Nanobody design against a DUF3067 family protein

The target was a DUF3067 family protein from Trebouxiophyceae, possibly a single domain of it: MEKARLRLSRTFETPSISGQELRDLIVEKWGRSYDTRLHKRGQRMYLQIMWKFLEQRSFHLNENEYQAQLDAVAEYLTLWRVGPTVRAAIRSAPPRGPGYTGGGGARAVSIPLDVQVDGARSGEWDSF

The starting binder was a 112-residue nanobody: EVQLVESGGGLVQAGGSLRLSCVASGITIKIHFMAWYRQPPGNERDWVATIVDDTTKYADSVKGRFTVSRDNAKNTLYLQMNSLEPEDTATYYCWDYTFDIWGQGTLVTVSS

Folding the sequences together gives this model.
Amino acid sequence: MEKARLRLSRTFETPSISGQELRDLIVEKWGRSYDTRLHKRGQRMYLQIMWKFLEQRSFHLNENEYQAQLDAVAEYLTLWRVGPTVRAAIRSAPPRGPGYTGGGGARAVSIPLDVQVDGARSGEWDSF
Amino acid sequence: EVQLVESGGGLVQAGGSLRLSCVASGITIKIHFMAWYRQPPGNERDWVATIVDDTTKYADSVKGRFTVSRDNAKNTLYLQMNSLEPEDTATYYCWDYTFDIWGQGTLVTVSS
Repeated sequence: MEKARLRLSRTFETPSISGQELRDLIVEKWGRSYDTRLHKRGQRMYLQIMWKFLEQRSFHLNENEYQAQLDAVAEYLTLWRVGPTVRAAIRSAPPRGPGYTGGGGARAVSIPLDVQVDGARSGEWDSF
Repeated sequence: EVQLVESGGGLVQAGGSLRLSCVASGITIKIHFMAWYRQPPGNERDWVATIVDDTTKYADSVKGRFTVSRDNAKNTLYLQMNSLEPEDTATYYCWDYTFDIWGQGTLVTVSS
């Protein structure tokens, strides 16, 4: 118990977040391996946690593809130094996760990100 | 501006080959989950192929005929299409799944 709490404390202090940690946060909060995407709308970047999930029979990705997508998303979260933002947002989010809204619609959980474009890793955003 | 721009479409005889390109600008696609989709005339978009890391996957209708690949130095996704059939006629789209960005498409017409 104490070792697990100490390891969690060290994680809170780091801007980095791995794909595995991202998955663990989502599963701990909402019980399923929900799909994720990055989405730019206007001048703001979002992490979207989508309503489809790996454990769903009709899910279009296998485990390796799912993990590869999470790893790619997490690399950007780390480069943007928004790991703490994502941890806090998932942990404080309502217990109701992403899902279908009826009438054929669906709802993602969207986490706004404060993306910094200055510094060494901003080259991918210079075209903005 | 972040863009995906497809090219390489055109008219080709059945049995022929084409190579489509999708050039990414304003974003580096090296680690991204990328896909090709196609929209036949009057129909919805259908999945064609997926690439993430070095893992590729194909729709049954194109297995053995189409190959997806990526050139990271050119920031370009490719679709090599061989043994083309009239039912391959469609507008082909490149999709960056990681950032949810689509290209404008390139038309492929396969004549019998």

The site combined a helical face of the target, from Glu65 to Trp80, with strand residues Thr36, Arg37, Leu38 and Met45 and loop residues Asp35, His60 and Leu61. Initially the binder's CDR1 and CDR2 lay mainly against the helical face, while CDR3 bridged it and the strands. Numbering is sequential along each chain, not by an antibody scheme. All structures and outcomes here came from computational prediction, and no binding was measured.

The first round tested Phe99Asp in CDR3, and the modelled interface deteriorated sharply. Phe99 had rested among target Leu38, Met45, Tyr76, Trp80 and Trp125, whereas the variant could not be placed with confidence. A short, charged carboxylate probably could neither fill this hydrophobic pocket nor make up for the water it would shed there. The starting design remained the current lead.

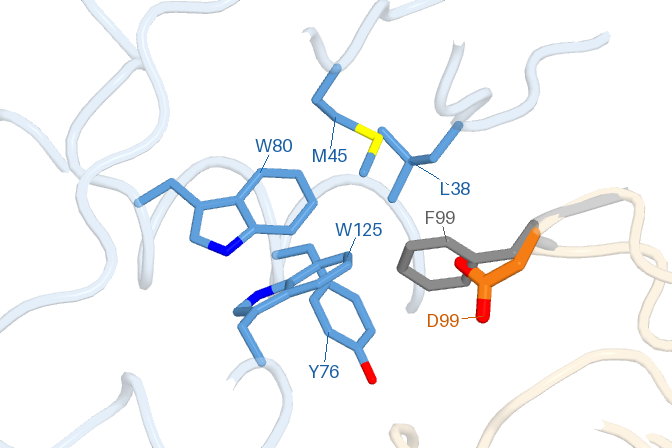
Phe99Asp laid onto the earlier pose by target Leu38, Met45, Tyr76, Trp80 and Trp125, with the old side chain gray, the new one orange and target residues blue. Throughout, dashed lines are the polar contacts of just the one model drawn; the text goes by what most predictions agree on, which may be fewer bonds.

Phe33Met, in CDR1, was predicted to be beneficial. The ring had lain against target Leu61, Glu65 and Gln69, and methionine kept only Leu61. A flexible nonpolar chain is a reasonable partner for leucine, but the reduced contact did not explain the gain. This variant became the current lead.

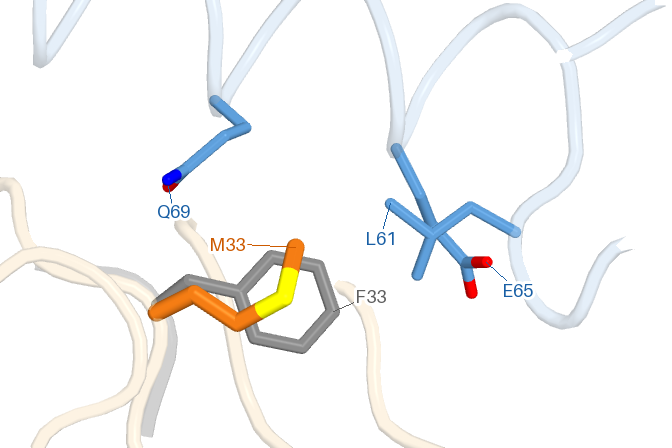
Phe33Met beside target Leu61, Glu65 and Gln69.

With Ile31Pro, also in CDR1, the modelled interface deteriorated. Isoleucine had covered target Ala72, Glu75, Tyr76 and Phe128, while proline made no lasting contact. The binder shifted, losing the contacts of its Thr28 with target Phe128 and its Val52 with target Ala68, as well as the hydrogen bond from its Lys57 to the target His60 backbone. Lost packing, perhaps compounded by proline's rigid backbone, was the likely cause. The change was dropped.

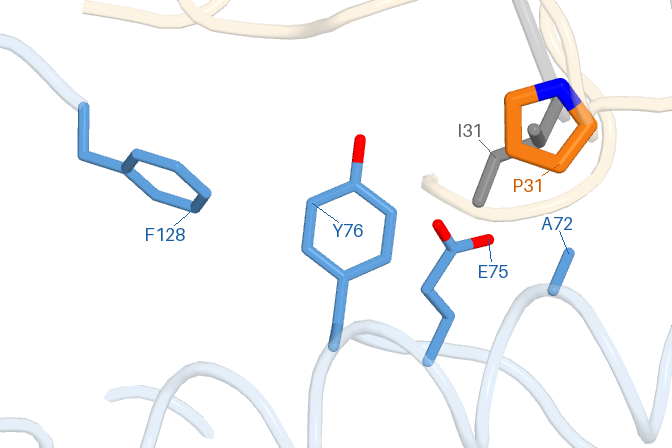
Ile31Pro near target Ala72, Glu75, Tyr76 and Phe128.

The next round, Ile31Leu, was predicted to be deleterious. Leucine only grazed target Ala72 and Glu75, although binder Tyr97 gained packing and a backbone hydrogen bond with target Arg37. Since leucine matches isoleucine in size and hydrophobicity, this pose seemed to depend on isoleucine's shape, which branches close to the backbone. Ile31 was retained.

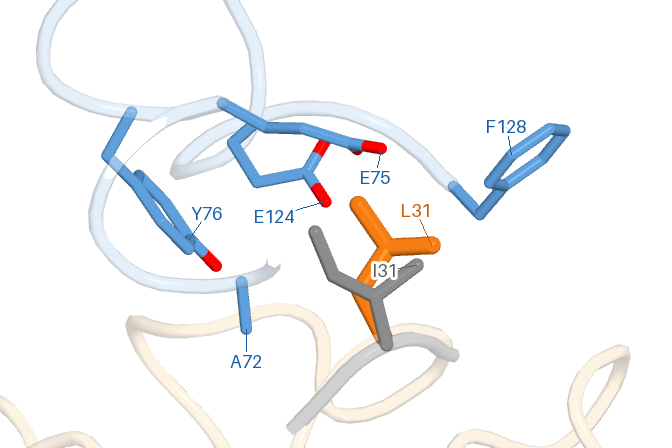
Ile31Leu near target Ala72, Glu75, Tyr76, Glu124 and Phe128.

Asp53Tyr in CDR2 came out neutral. Aspartate had hardly reached target Ala68 and tyrosine settled against it, but binder Thr28 lost its contact with target Phe128. Covering a small alanine at the rim apparently offered little net return, and the change was not kept.

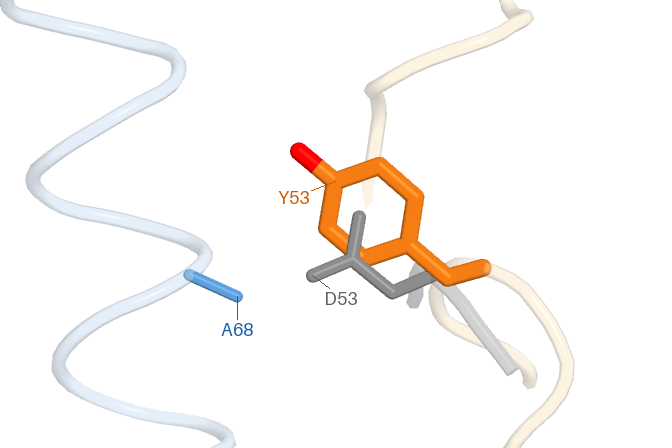
Asp53Tyr beside target Ala68.

Val52Trp, Phe99Gln and Asp100Arg were introduced together and were predicted to be strongly deleterious. No reliable pose emerged. In the current lead, Val52 touched target Ala68, Phe99 filled the hydrophobic pocket, and Asp100 formed a salt bridge with target Arg37 and a hydrogen bond with target His39. Tryptophan could have crowded the helix, glutamine made the pocket residue polar, and arginine would have faced another positive charge. The effects could not be separated, and all three changes were discarded.

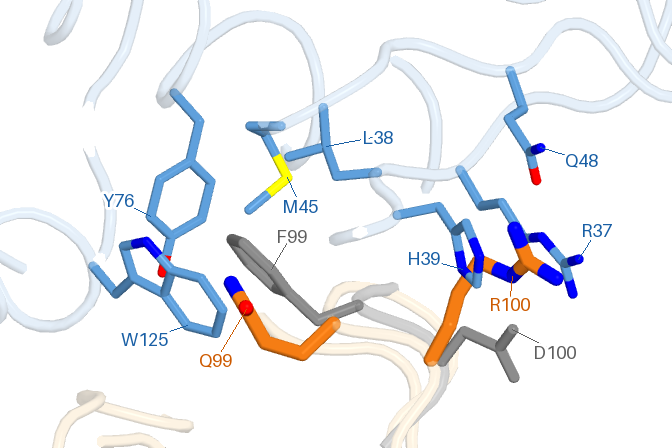
Asp100Arg and Phe99Gln laid onto the earlier pose, with target Arg37, Leu38, His39, Met45, Gln48, Tyr76 and Trp125.

Met33Val left the modelled interface about level. Methionine's contact with target Leu61 gave way to a valine contact with target Gln69, suggesting that this CDR1 position could accommodate nonpolar side chains of different shapes. Met33 stayed in the current lead.

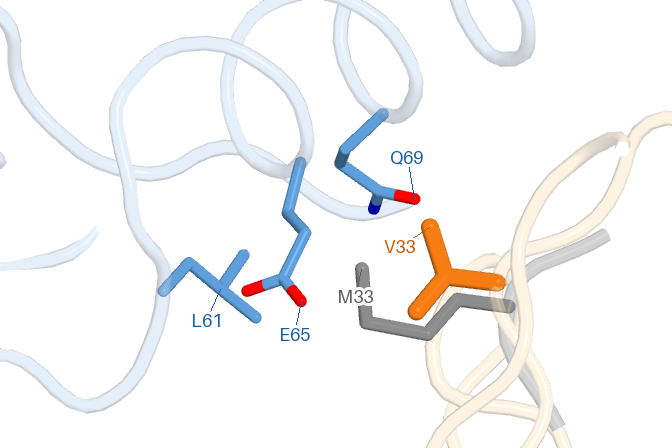
Met33Val beside target Leu61, Glu65 and Gln69.

When Thr55Ile, Phe99Asp and Ile101Leu were combined, the modelled interface deteriorated severely. The binder again had no dependable placement. Thr55 in CDR2 had only brushed target Glu65, as had Ile101 in CDR3 with target Trp125. Phe99Asp alone had already caused a similar collapse, so it was probably sufficient here, and little could be learned about the other two. None was carried forward.

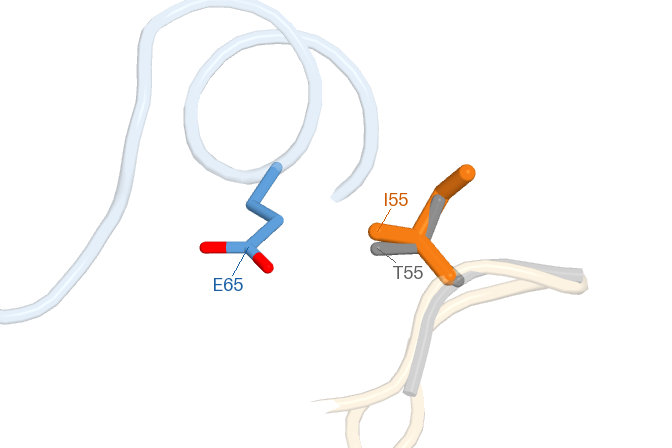
Thr55Ile laid onto the earlier pose near target Glu65.

A round combining Met33Phe, Asp53Asn and Tyr97Arg improved the modelled interface. The restored Phe33 again spanned target Leu61, Glu65 and Gln69, while Asn53, like aspartate, scarcely met target Ala68. In CDR3, Tyr97 had hydrogen-bonded to target Asp35 and His60. Arg97 instead made a salt bridge with Asp35 and a backbone hydrogen bond to target Gln69, and binder Thr98 gained contact with target Ala72. Pairing a positive charge with Asp35 was a plausible source of the gain, but no variant isolated it. All three changes entered the current lead.

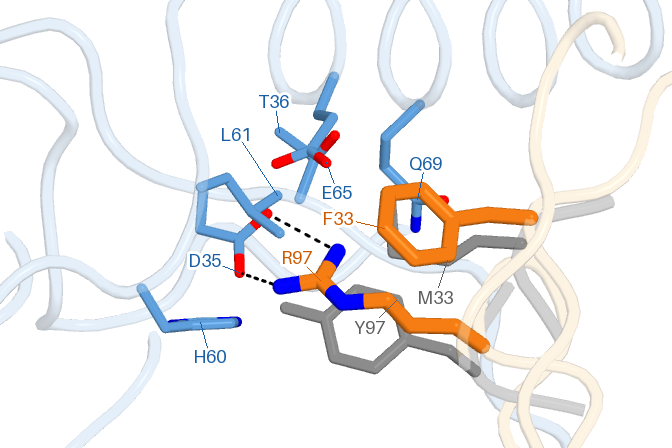
Tyr97Arg and Met33Phe with target Asp35, Thr36, His60, Leu61, Glu65 and Gln69.

Ile29Gly in CDR1 was predicted to be neutral. Neither residue held a persistent contact, yet the pose moved. Binder Ile31 left target Ala72 and Glu75, and binder His32 lost its hydrogen bond to target Tyr76. In exchange, binder His32, Arg97 and Thr98 gained packing on target Ala72, Gln69 and Leu38, respectively. Gains and losses appeared to cancel, and Ile29 was kept.

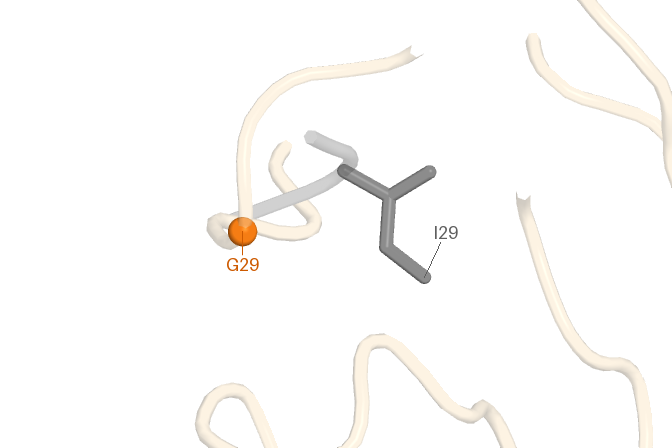
Ile29Gly, with the old binder laid onto the new pose and no target residue close enough to draw.

Ile31Arg proved deleterious in the prediction. Arginine formed a salt bridge with target Glu75, and binder Arg97 gained contact with target Gln69, but isoleucine's packing on target Ala72, Glu75 and Phe128 was gone. An ion pair, probably exposed to water, seemed a poor substitute for that close fit. As with proline and leucine, the change was rejected.

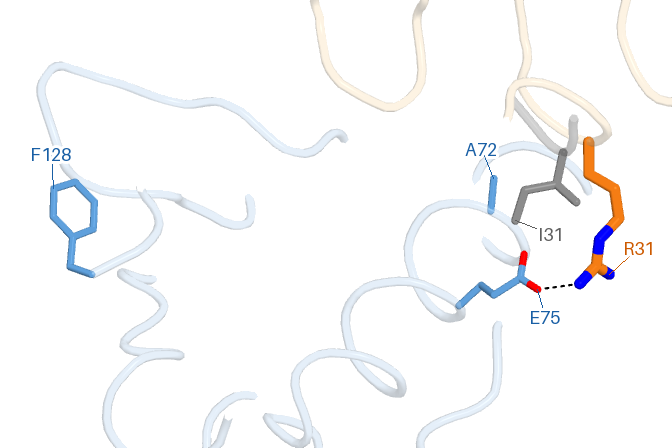
Ile31Arg near target Ala72, Glu75 and Phe128.

After Thr98Ile in CDR3, the modelled interface improved. Threonine had hydrogen-bonded to target Gln69 and touched target Ala72. Isoleucine gave up that hydrogen bond, kept the backbone-to-backbone bond with target Leu38, and packed against target Leu38, Gln69, Ala72 and Tyr76. A larger nonpolar side chain with the same branching probably filled the space between strand and helix better.

The pose also shifted. In CDR1, Ile27 reached target Trp80, Ile29 met target Tyr76, and Lys30 formed a salt bridge with target Glu75. Binder Ile31 left target Ala72 and Glu75, and binder His32 lost its hydrogen bond to target Tyr76. This rearrangement may have contributed to the gain, and the variant became the current lead.

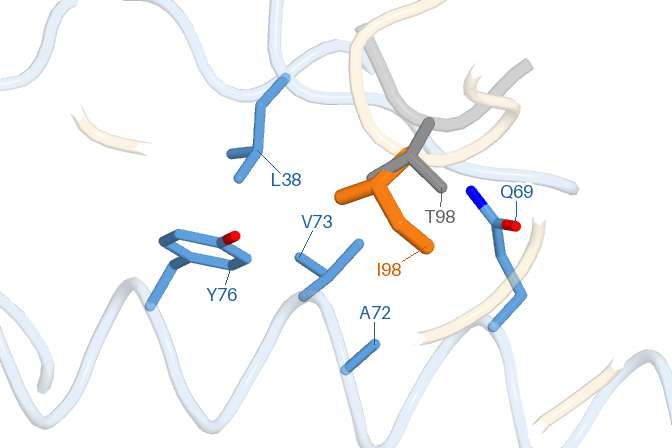
Thr98Ile among target Leu38, Gln69, Ala72, Val73 and Tyr76.

Ile29Gln had no clear predicted effect. Ile29 now lay on target Glu75, Tyr76 and Leu79. Glutamine preserved the packing on the latter two and the backbone hydrogen bond to Tyr76. That bond needs no particular side chain, and glutamine's methylene groups may have supplied enough nonpolar surface. The current lead was unchanged.

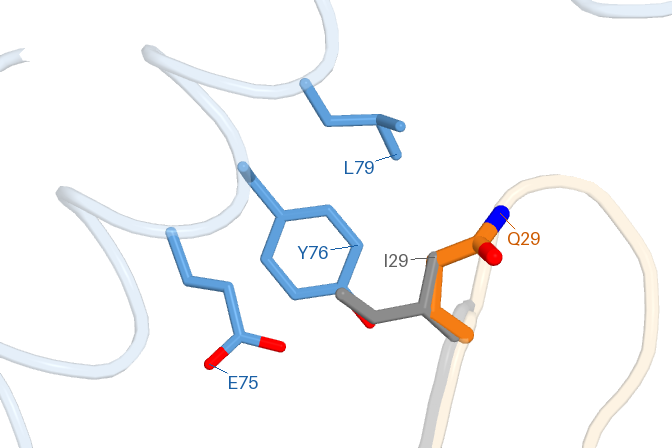
Ile29Gln against target Glu75, Tyr76 and Leu79.

The prediction for Thr28Gly in CDR1 was neutral. Both residues only skimmed target Tyr76, although neighboring binder Ile29 lost its packing on that ring. The threonine side chain seemed to contribute little, but removing it brought no advantage, so it stayed.

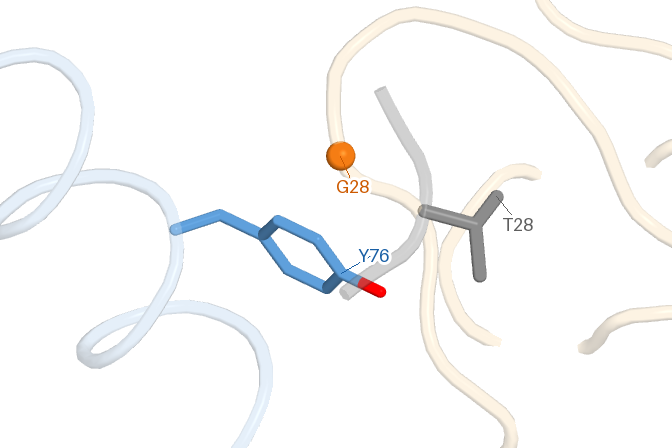
Thr28Gly near target Tyr76.

With Phe99Trp, the modelled interface held steady. Tryptophan kept phenylalanine's contacts with target Leu38, Met45, Tyr76 and Trp80, reached target His39 and hydrogen-bonded to Tyr76. Binder Ile27 also gained contact with target Met45. The pocket accepted a larger aromatic ring without rewarding it, perhaps because phenylalanine already covered the surface that mattered. Phe99 was retained.

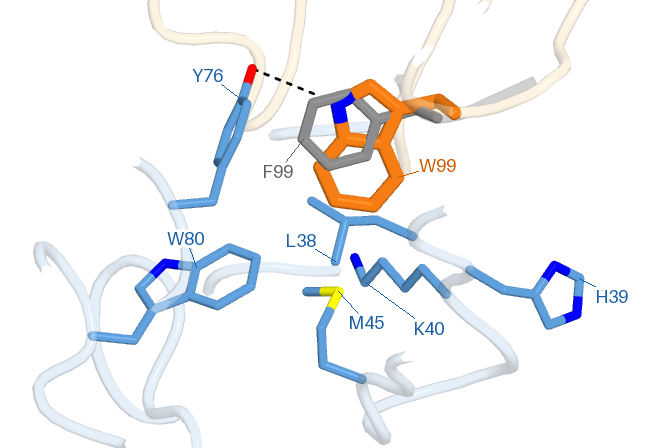
Phe99Trp among target Leu38, His39, Lys40, Met45, Tyr76 and Trp80.

Lys57Asn in CDR2 was predicted to be neutral. Lysine's salt bridge with target Glu65 disappeared, and the shorter, uncharged asparagine made only a glancing contact. This ion pair was probably peripheral and worth little in water. The change was not adopted.

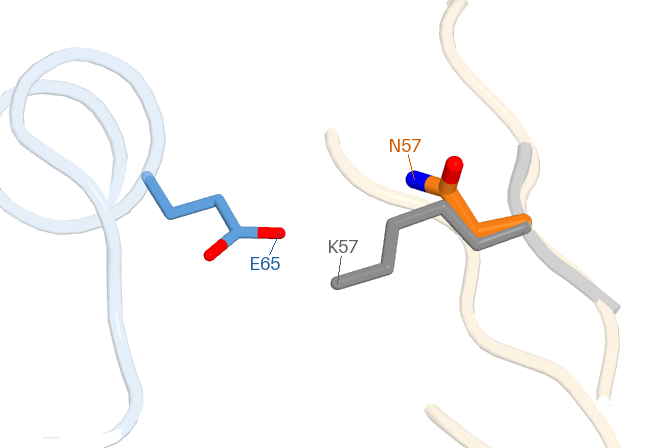
Lys57Asn near target Glu65.

The best design overall was the one from the Thr98Ile round: EVQLVESGGGLVQAGGSLRLSCVASGITIKIHFMAWYRQPPGNERDWVATIVNDTTKYADSVKGRFTVSRDNAKNTLYLQMNSLEPEDTATYYCWDRIFDIWGQGTLVTVSS

It differed from the start by Asp53Asn, Tyr97Arg and Thr98Ile, with position 33 back at phenylalanine. Its interface was confidently modelled and predicted to be far better than the starting one.

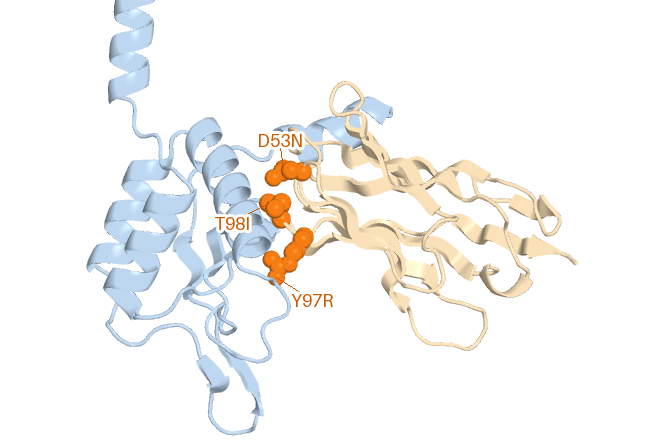
The final complex, with the target pale blue, the binder pale orange and side chains that differ from the start shown as orange spheres.

For this target, the predictions favored an interface centered on binder positions 97 to 100. Position 99 called for an aromatic ring, phenylalanine or tryptophan, in the pocket of target Leu38, Met45, Tyr76 and Trp80. Position 98 did better with isoleucine than threonine, packing against the helix while its backbone paired with target Leu38. On either side, binder Arg97 and Asp100 complemented target Asp35 and Arg37, though neither was tested alone. CDR1 supplied packing along the helical face and a salt bridge from Lys30 to target Glu75. Position 33 accepted several nonpolar residues, and the changes tried singly at 28, 29, 53 and 57 mattered little. The predictions argued against aspartate at 99, and probably other polar residues there, and against replacing Ile31 with proline, leucine or arginine, at least in poses where it lay on the helix. Extra contacts or a new salt bridge did not by themselves ensure a better modelled interface.